The binding site on basic phospholipase A2 6 from Bungarus fasciatus poses a problem of mixed chemistry. Aromatic and aliphatic side chains, spread over helices and loops, lie among lysines and small polar groups. A binder has to cover the greasy surface while leaving the polar groups either a partner or access to water.

The target sequence is: NLYQFKNMIECAGTRTWLAYVKYGCYCGPGGTGTPLDELDRCCQTHDHCYDNAKKFGNCIPYLKTYVYTCNKPDITCTGAKGSCGRNVCDCDRAAAICFAAAPYNLANFGIDKEKHCQ

The starting design is an 85-residue helical minibinder: LHLSEKQKERIIWDVLVKFMLRLDALEEKYGPSDVDEISQDFFDFFDEQLGGLPKMDAKEFLKKLKKVEEKAEEALKLIEKELSQ

A model of the two together, with the target as the first chain:
Amino acid sequence: NLYQFKNMIECAGTRTWLAYVKYGCYCGPGGTGTPLDELDRCCQTHDHCYDNAKKFGNCIPYLKTYVYTCNKPDITCTGAKGSCGRNVCDCDRAAAICFAAAPYNLANFGIDKEKHCQ
Amino acid sequence: LHLSEKQKERIIWDVLVKFMLRLDALEEKYGPSDVDEISQDFFDFFDEQLGGLPKMDAKEFLKKLKKVEEKAEEALKLIEKELSQ
């Protein structure tokens, strides 16, 4: 779920989860246009990963509680392979690692999506 | 009233971000704590109300969302009570 994803972000990296709630064209809810930078591409990949996970029955990625551990900075997903929870956990883990490695450009936080994400 | 799937997802996002901001505020005030059980119960309830409903109309969605917001307030009160002891 989104609370677990927040904790993964803070497990794998050094920034607060709030840095990623409204960044570029894809970080936060929804997304359109060309990703602005490497971090925005992390978010686009995560959005696509969630879209694929939603194909399994009653799978709401924001809400599905999964099983994981953090041994900072390492994240381990342990749910049944192919399940909704494991798929979402794997999406979130990959994004948290991607976020930690990507440069952060403050100018891309809170941009005007109508001007820049067409 | 009609709500697209993306509009419903945005509303769920806004509710969850508000809840998590309030959790952060409580942890800042009282120190870090183990709130996983209460937080998991809230997320499980939210998932039960909205899970598997790509065809839920806007009226039903908003009705269930009101129940979720009430559950969130109850969860935050329980968390604050535990943290303050």
């Amino acid at each position: 779920n989104l609370y677990q994803f927040k904790n993964m972000i803070e497990c794998a990296g050094t920034r607060t989860w709030l840095a990623y709630v409204k960044y570029g064209c894809y970080c936060g809810p929804g997304g359109t246009g060309t990703p602005l930078d490497e971090l925005d591409r992390c978010c686009q990949t995560h959005d696509h990963c969630y879209d694929n996970a939603k194909k399994f029955g009653n799978c709401i990625p924001y809400l599905k509680t999964y099983v994981y551990t953090c041994n900072k900075p390492d994240i381990t997903c342990t749910g049944a392979k192919g399940s909704c929870g494991r798929n979402v956990c794997d999406c979130d883990r990959a994004a948290a690692i991607c976020f930690a490695a990507a440069p952060y450009n403050l100018a891309n936080f809170g941009i005007d999506k109508e001007k820049h994400c067409q | 009233l009609h709500l697209s799937e993306k509009q419903k997802e945005r509303i769920i996002w806004d509710v969850l971000v508000k809840f998590m901001l309030r959790l952060d505020a409580l942890e800042e005030k009282y120190g870090p704590s183990d709130v996983d059980e209460i937080s998991q119960d809230f997320f499980d309830f939210f998932d039960e109300q909205l899970g598997g409903l790509p065809k839920m109309d806007a009226k039903e969605f908003l009705k269930k969302l009101k129940k979720v917001e009430e559950k969130a307030e109850e969860a935050l009160k329980l968390i604050e009570k535990e943290l303050s002891q």

All structures and outcomes here are computed from a model, so they are plausible predictions that no measurement has confirmed.

At the start, binder helix 1 lies across target L2, Y3, W17 and Y62, while helix 2 meets target N1, Y3, L63 and T65. Each trial makes its swaps in the reference, the best design so far.

## Trial 1: Positions 21 and 44

L21→F + D44→S gives a poorer predicted binder, so the start remains the reference. On helix 1, leucine touches target W17 and L18, whereas phenylalanine keeps only L18. On helix 2, the shorter serine loses the aspartate's hydrogen bond to target T65. Binder K6 also comes near the like charge of target K54. Any of these changes could contribute.

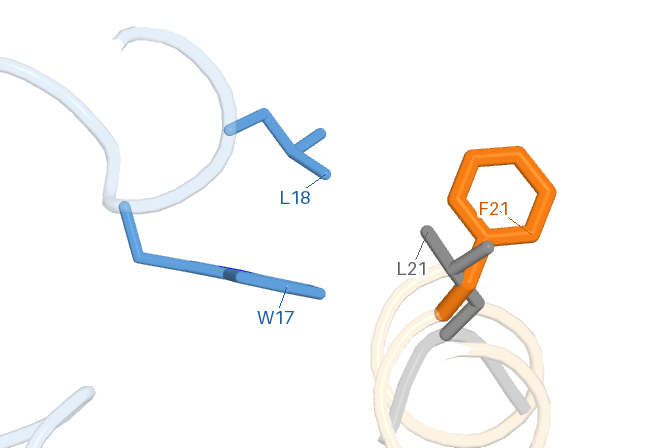
L21→F beside target W17 and L18, with the old side chain gray, the new one orange and target residues blue. Only one of the repeated predictions is pictured each time, with dashes for its possible hydrogen bonds; a bond that most other predictions lack is treated as absent in the text.

## Trial 2: The helix 1 tryptophan

W13→I + D47→L is also a poorer predicted binder and is set aside. The broad tryptophan ring spans target L2, V21, G28, P29 and Y62, of which isoleucine reaches only Y62. Leucine at 47, on helix 2, keeps target L63 and adds I60. Losing the ring is the likelier cause, although neither swap is tested alone.

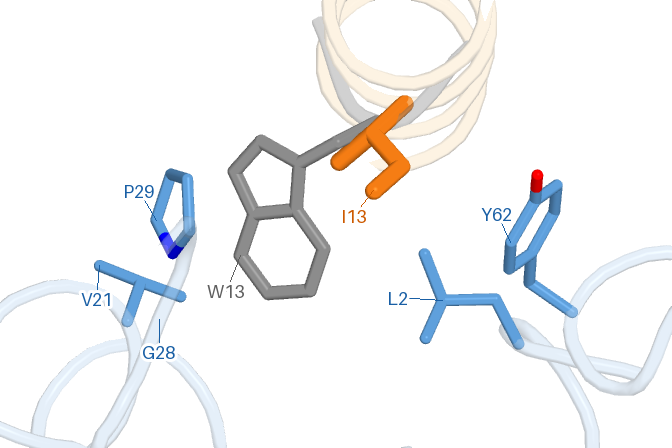
W13→I among target L2, V21, G28, P29 and Y62.

## Trial 3: A charge reversal

D24→R + L50→V makes a better predicted binder, which becomes the reference. On helix 1, aspartate forms a salt bridge with target K6 and a hydrogen bond to W17. The longer arginine instead hydrogen-bonds to target T16 and lies against L18. Valine at 50, on helix 2, only grazes the target, as leucine does. Elsewhere, binder D36, Q40 and F43 gain contacts with target Y3, N1 and L2 respectively, so the benefit may lie in how helix 2 settles.

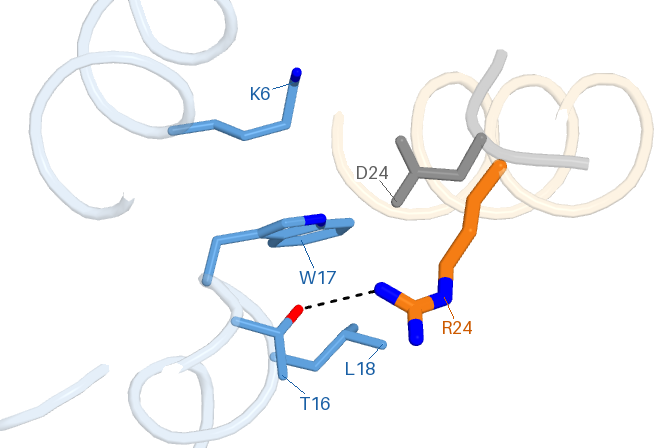
D24→R with target K6, T16, W17 and L18.

## Trial 4: Moving an acid between helices

A25→E + D47→A is a comparable predicted binder, and the reference stands. Position 25 on helix 1 makes no lasting target contact with either side chain. Alanine at 47 still touches target L63, suggesting that this contact does not need a carboxylate.

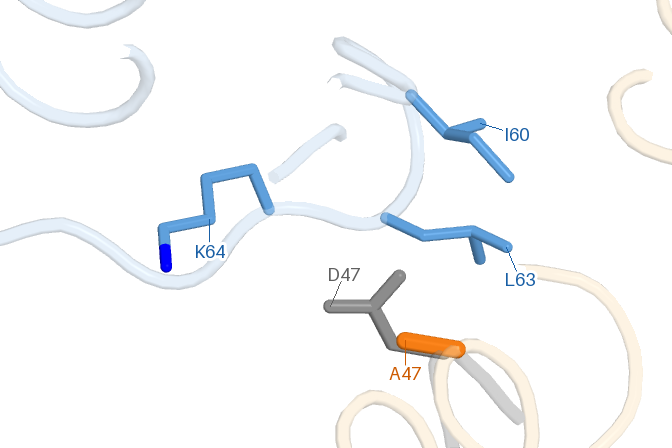
D47→A near target I60, L63 and K64.

## Trial 5: Moving a ring along helix 2

With F43→N + D47→Y, the design is a poorer predicted binder, and neither swap is kept. Phenylalanine rests against target N1, L2, Y3 and L63. Asparagine gives up L2 and Y3 but hydrogen-bonds to target T65 and the L63 backbone. Tyrosine at 47 adds target I60 and a hydrogen bond to the N58 backbone. Binder L23 and D36 also leave target Y3. New hydrogen bonds must first displace water, so they may not repay the lost packing.

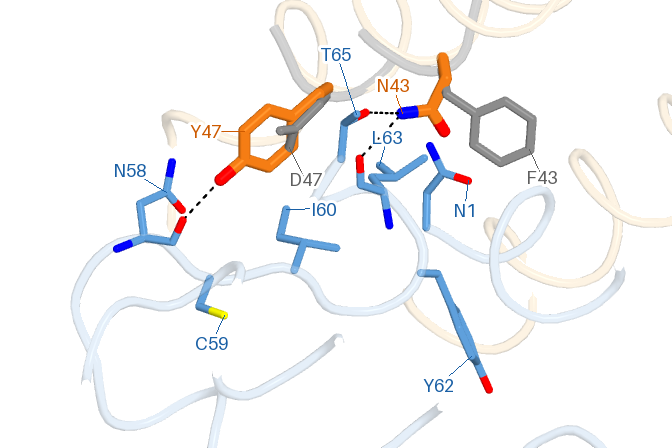
F43→N + D47→Y with target N1, N58, I60, L63 and T65.

## Trial 6: Leucine and histidine

V17→L + F43→H yields neither a better nor a poorer predicted binder, leaving the reference in place. On helix 1, leucine rests on target W17, which valine only brushes. The smaller, more polar histidine ring holds target N1 and Y3 but loses L2 and L63. The effects may cancel, or both may be small.

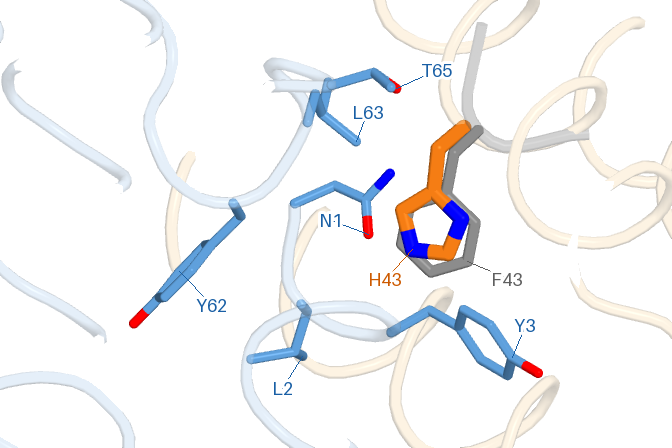
F43→H with target N1, L2, Y3 and L63.

## Trial 7: Larger side chains in the loops

V35→I + L53→F produces a similar predicted binder and is not carried forward. Isoleucine skims target Y3 as valine does, and phenylalanine takes over leucine's contact with target I60. The extra bulk finds no new partner.

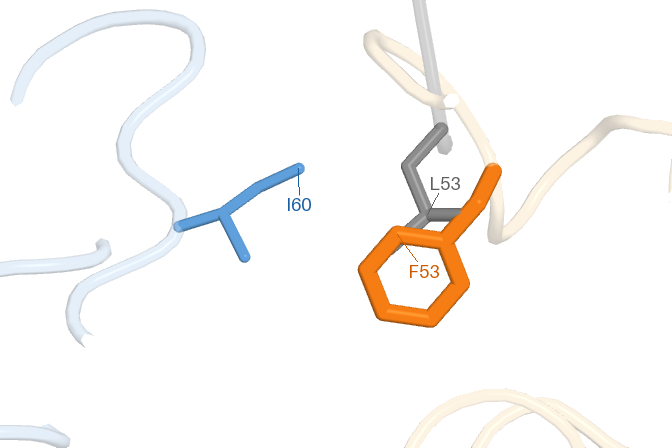
L53→F beside target I60.

## Trial 8: Three beta-branched residues

R10→I + L16→V + F46→T is a poorer predicted binder, so the reference holds. On helix 1, isoleucine loses the arginine's contact with target P29, and valine keeps target Y62 but not leucine's other partners, L2 and L63. Threonine on helix 2 still meets target L63. Binder W13 also slips from target V21. Thinner packing is a plausible cause, but no single swap can be blamed.

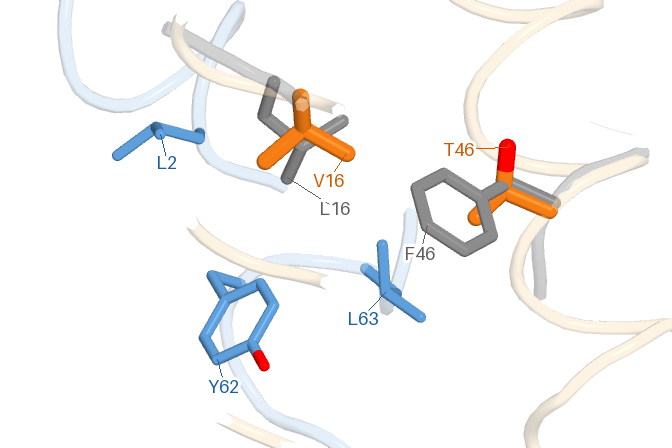
L16→V + F46→T with target L2, Y62 and L63.

## Trial 9: Bulk in and around helix 2

V35→W + Q40→Y + G51→V gives a far poorer predicted binder and is dropped. Tyrosine at 40 lies against target Y3 and Q4 but lacks the glutamine's hydrogen bond to N1. Loop positions 35 and 51 remain at the fringe of the interface. On helix 1, binder I12 loses target Y62 and L63, and binder L16 loses target L2. The added bulk, or the loss of a flexible glycine, may disturb the seating of the whole binder.

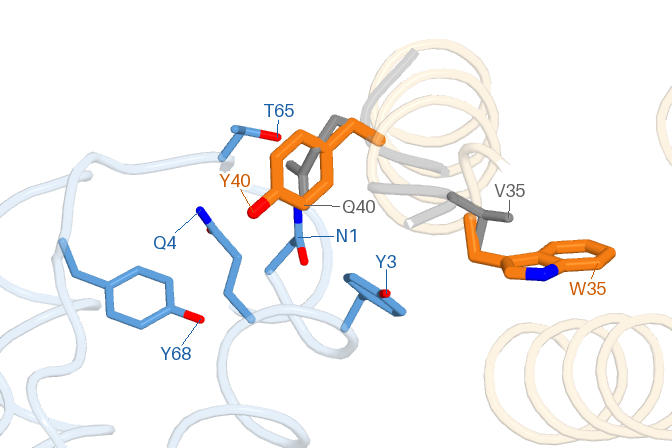
Q40→Y + V35→W with target N1, Y3, Q4, T65 and Y68.

## Trial 10: Two shorter side chains

M20→I + Q40→N is a slightly better predicted binder and takes over as the reference. On helix 1, isoleucine meets the same target residues as methionine: L2, Y3, K6 and W17. Asparagine preserves the hydrogen bond to target N1 and leans on T65 in place of Q4. Both new side chains have less flexibility to lose on binding, but the contacts do not clearly explain the gain.

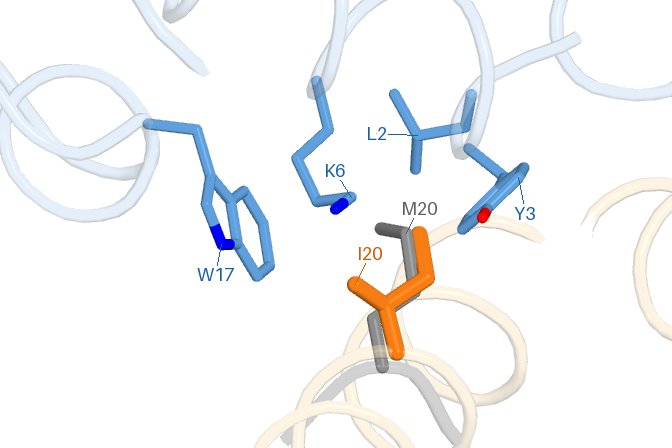
M20→I among target L2, Y3, K6 and W17.

## Trial 11: Neighbours on helix 1

I20→M + L21→D results in a roughly equivalent predicted binder, and the reference is unchanged. Position 20 again keeps all its partners. Aspartate at 21 gives up leucine's packing on target L18 and only brushes W17 and L18, which suggests that this packing contributes little.

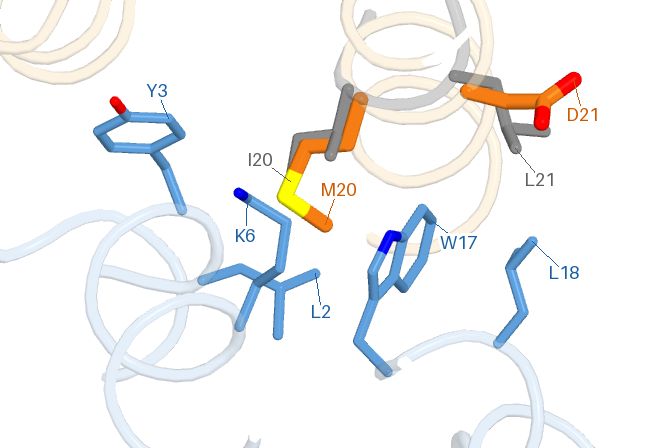
I20→M + L21→D with target L2, Y3, K6, W17 and L18.

## Trial 12: Three charged positions

R24→D + D57→S + E82→V makes a slightly better predicted binder, and all three swaps are kept. Arginine, which by now pairs with target E10, gives way to an aspartate that restores the salt bridge to target K6 and the hydrogen bond to W17. Loop position 57 and helix 3 position 82 make no lasting target contact. Since both directions of the swap at 24 accompany a gain, the companion swaps or the surrounding sequence probably matter.

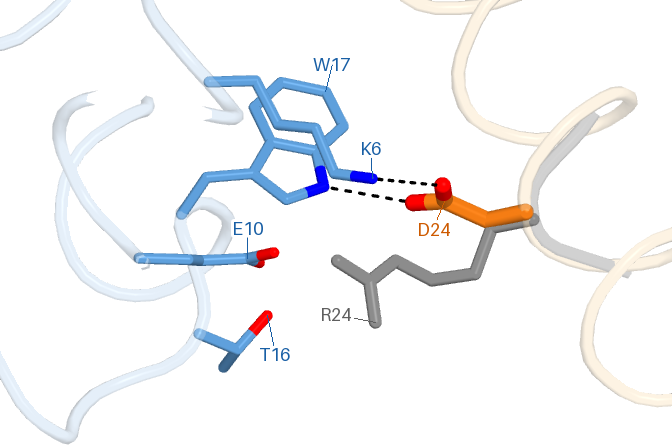
R24→D with target K6, E10, T16 and W17.

## Trial 13: The end of helix 2

V50→M + L53→Y is about as good a predicted binder as the reference, which stays. Methionine reaches target L63, and tyrosine in the following loop rests on target I60, where the old side chains make only glancing contact. Binder I12 loses target Y62 as binder E9 gains it. The closer packing brings no evident net benefit.

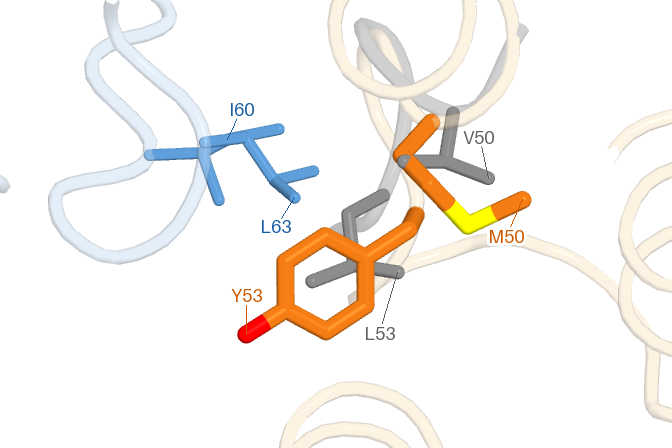
V50→M + L53→Y beside target I60 and L63.

## Trial 14: Proline and lysine

I20→P + G51→K gives a poorer predicted binder and is discarded. Proline keeps target L2 and W17 but loses Y3 and K6. It also lacks the amide hydrogen that a helix normally uses. Lysine at 51 loses the backbone hydrogen bond that glycine makes to target N58 in this reference. Either swap could strain the binder's backbone.

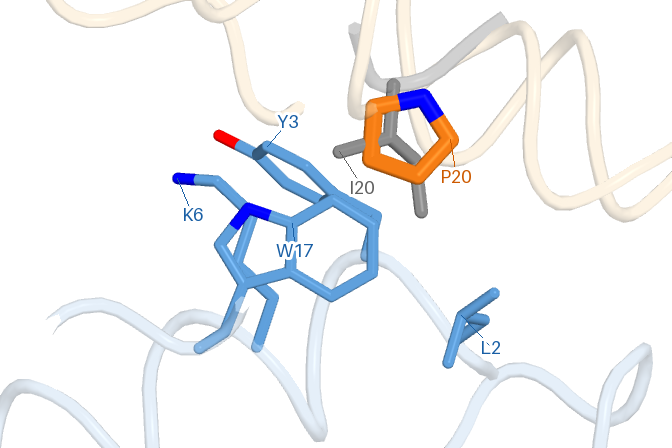
I20→P among target L2, Y3, K6 and W17.

## Trial 15: Positions 12, 24 and 52

The combination I12→L + D24→W + G52→A is a poorer predicted binder, and the reference remains. Leucine on helix 1 retains target Y62 and L63, while alanine in the loop loses only a faint contact with target N58. Tryptophan lies against target W17 and L18, sacrificing the aspartate's salt bridge and hydrogen bond. That trade may be costly, although binder E27 takes up target K6, so the contacts are not decisive.

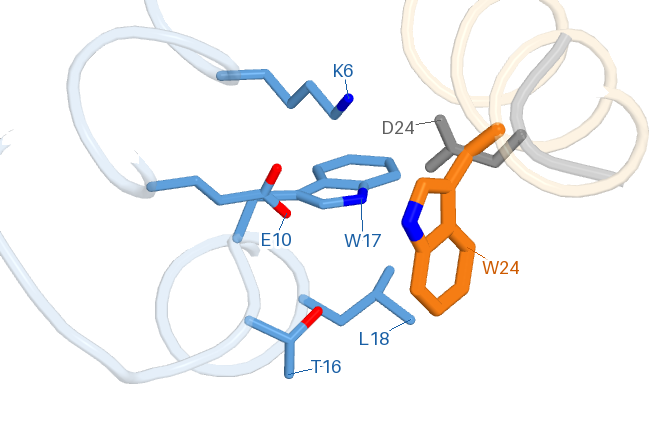
D24→W with target K6, E10, T16, W17 and L18.

## Trial 16: Two acidic positions

E27→Q + D47→E leaves a comparable predicted binder and is not retained. Glutamine on helix 1 hydrogen-bonds to target Y3, which glutamate scarcely reaches. The longer acid at 47 keeps target L63 and adds K64. These additions appear to be worth little.

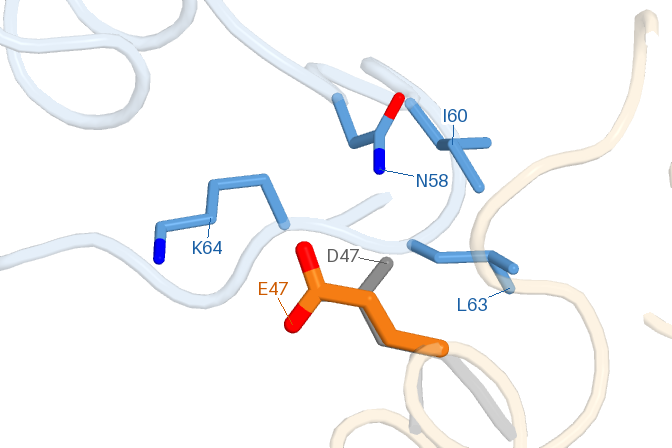
D47→E near target N58, I60, L63 and K64.

## Trial 17: Hydroxyls in place of leucines

L16→S + L53→Y is a slightly better predicted binder and becomes the reference. Serine gives up leucine's packing on target L2, Y62 and L63, while tyrosine again settles on target I60. Elsewhere, binder E9 meets target Y62, binder E27 forms a salt bridge with target K6, and binder D36 hydrogen-bonds to target Y3. The same tyrosine brings no gain alongside methionine in trial 13, so the small serine may allow a helpful shift, though its effect is not isolated.

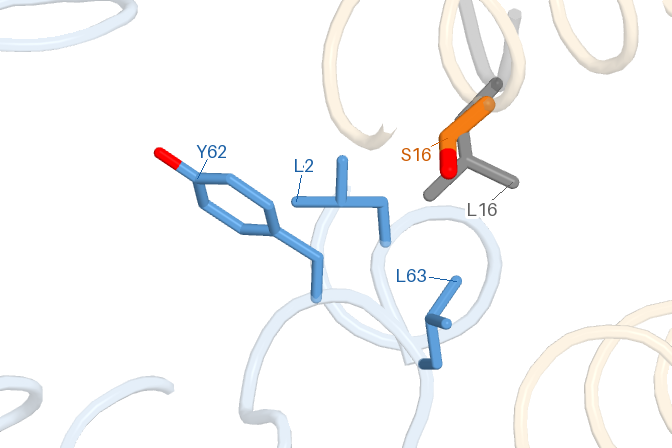
L16→S with target L2, Y62 and L63.

## Trial 18: One turn apart on helix 2

S39→M + F43→T yields a similar predicted binder, and neither swap is adopted. Methionine touches target Y3, as serine does. Threonine keeps target N1 and L63 but loses the ring's contact with Y3. Binder M39 and D36 both lie against that tyrosine and may compensate.

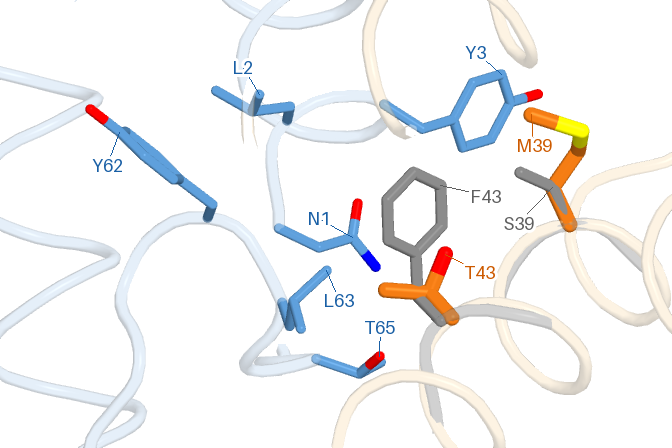
F43→T + S39→M with target N1, L2, Y3 and L63.

## The resulting design

The best design is the reference from trial 17: LHLSEKQKERIIWDVSVKFILRLDALEEKYGPSDVDEISNDFFDFFDEQVGGYPKMSAKEFLKKLKKVEEKAEEALKLIEKVLSQ

It carries L16→S + M20→I + Q40→N + L50→V + L53→Y + D57→S + E82→V, with aspartate back at position 24. It is a far better predicted binder than the start, and its interface is modelled with confidence.

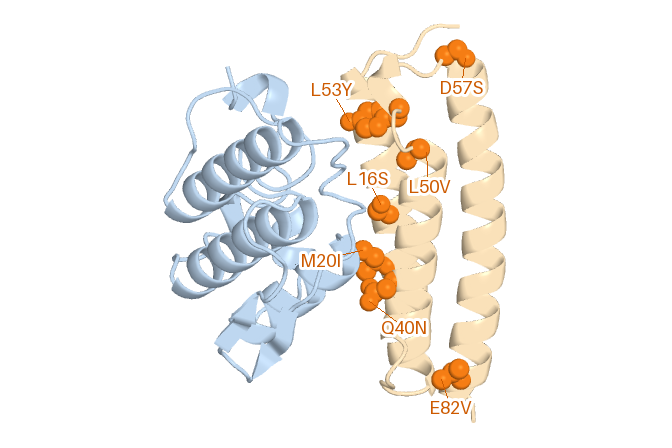
The whole final complex, with the target pale blue, the binder pale orange and side chains that differ from the start as orange spheres.

## What this target wants from a binder

The predictions favor a nonpolar face on helix 1. Binder W13 supplies a broad ring that spans target L2, V21, G28, P29 and Y62. Binder I12 covers target Y62 and L63, and isoleucine or methionine at 20 fits among target L2, Y3, K6 and W17. Not every position on this face must be greasy, since serine at 16 and aspartate at 21 are tolerated.

Around that face, the favored design offers matched polar partners: binder E9 for target K54, binder D24 and E27 for target K6, and binder D36, N40 and D44 for target Y3, N1 and T65 respectively. Arginine is also acceptable at 24. Phenylalanine suits position 43, though histidine and threonine are tolerated with their companion swaps.

The predictions disfavor designs that shrink binder W13, put proline in helix 1, replace loop G51, or exchange the polar side chains at 24 and 40 for large rings, with the caution that each of these is seen only alongside other swaps. Extra contacts at the rim do not reliably make a better predicted binder.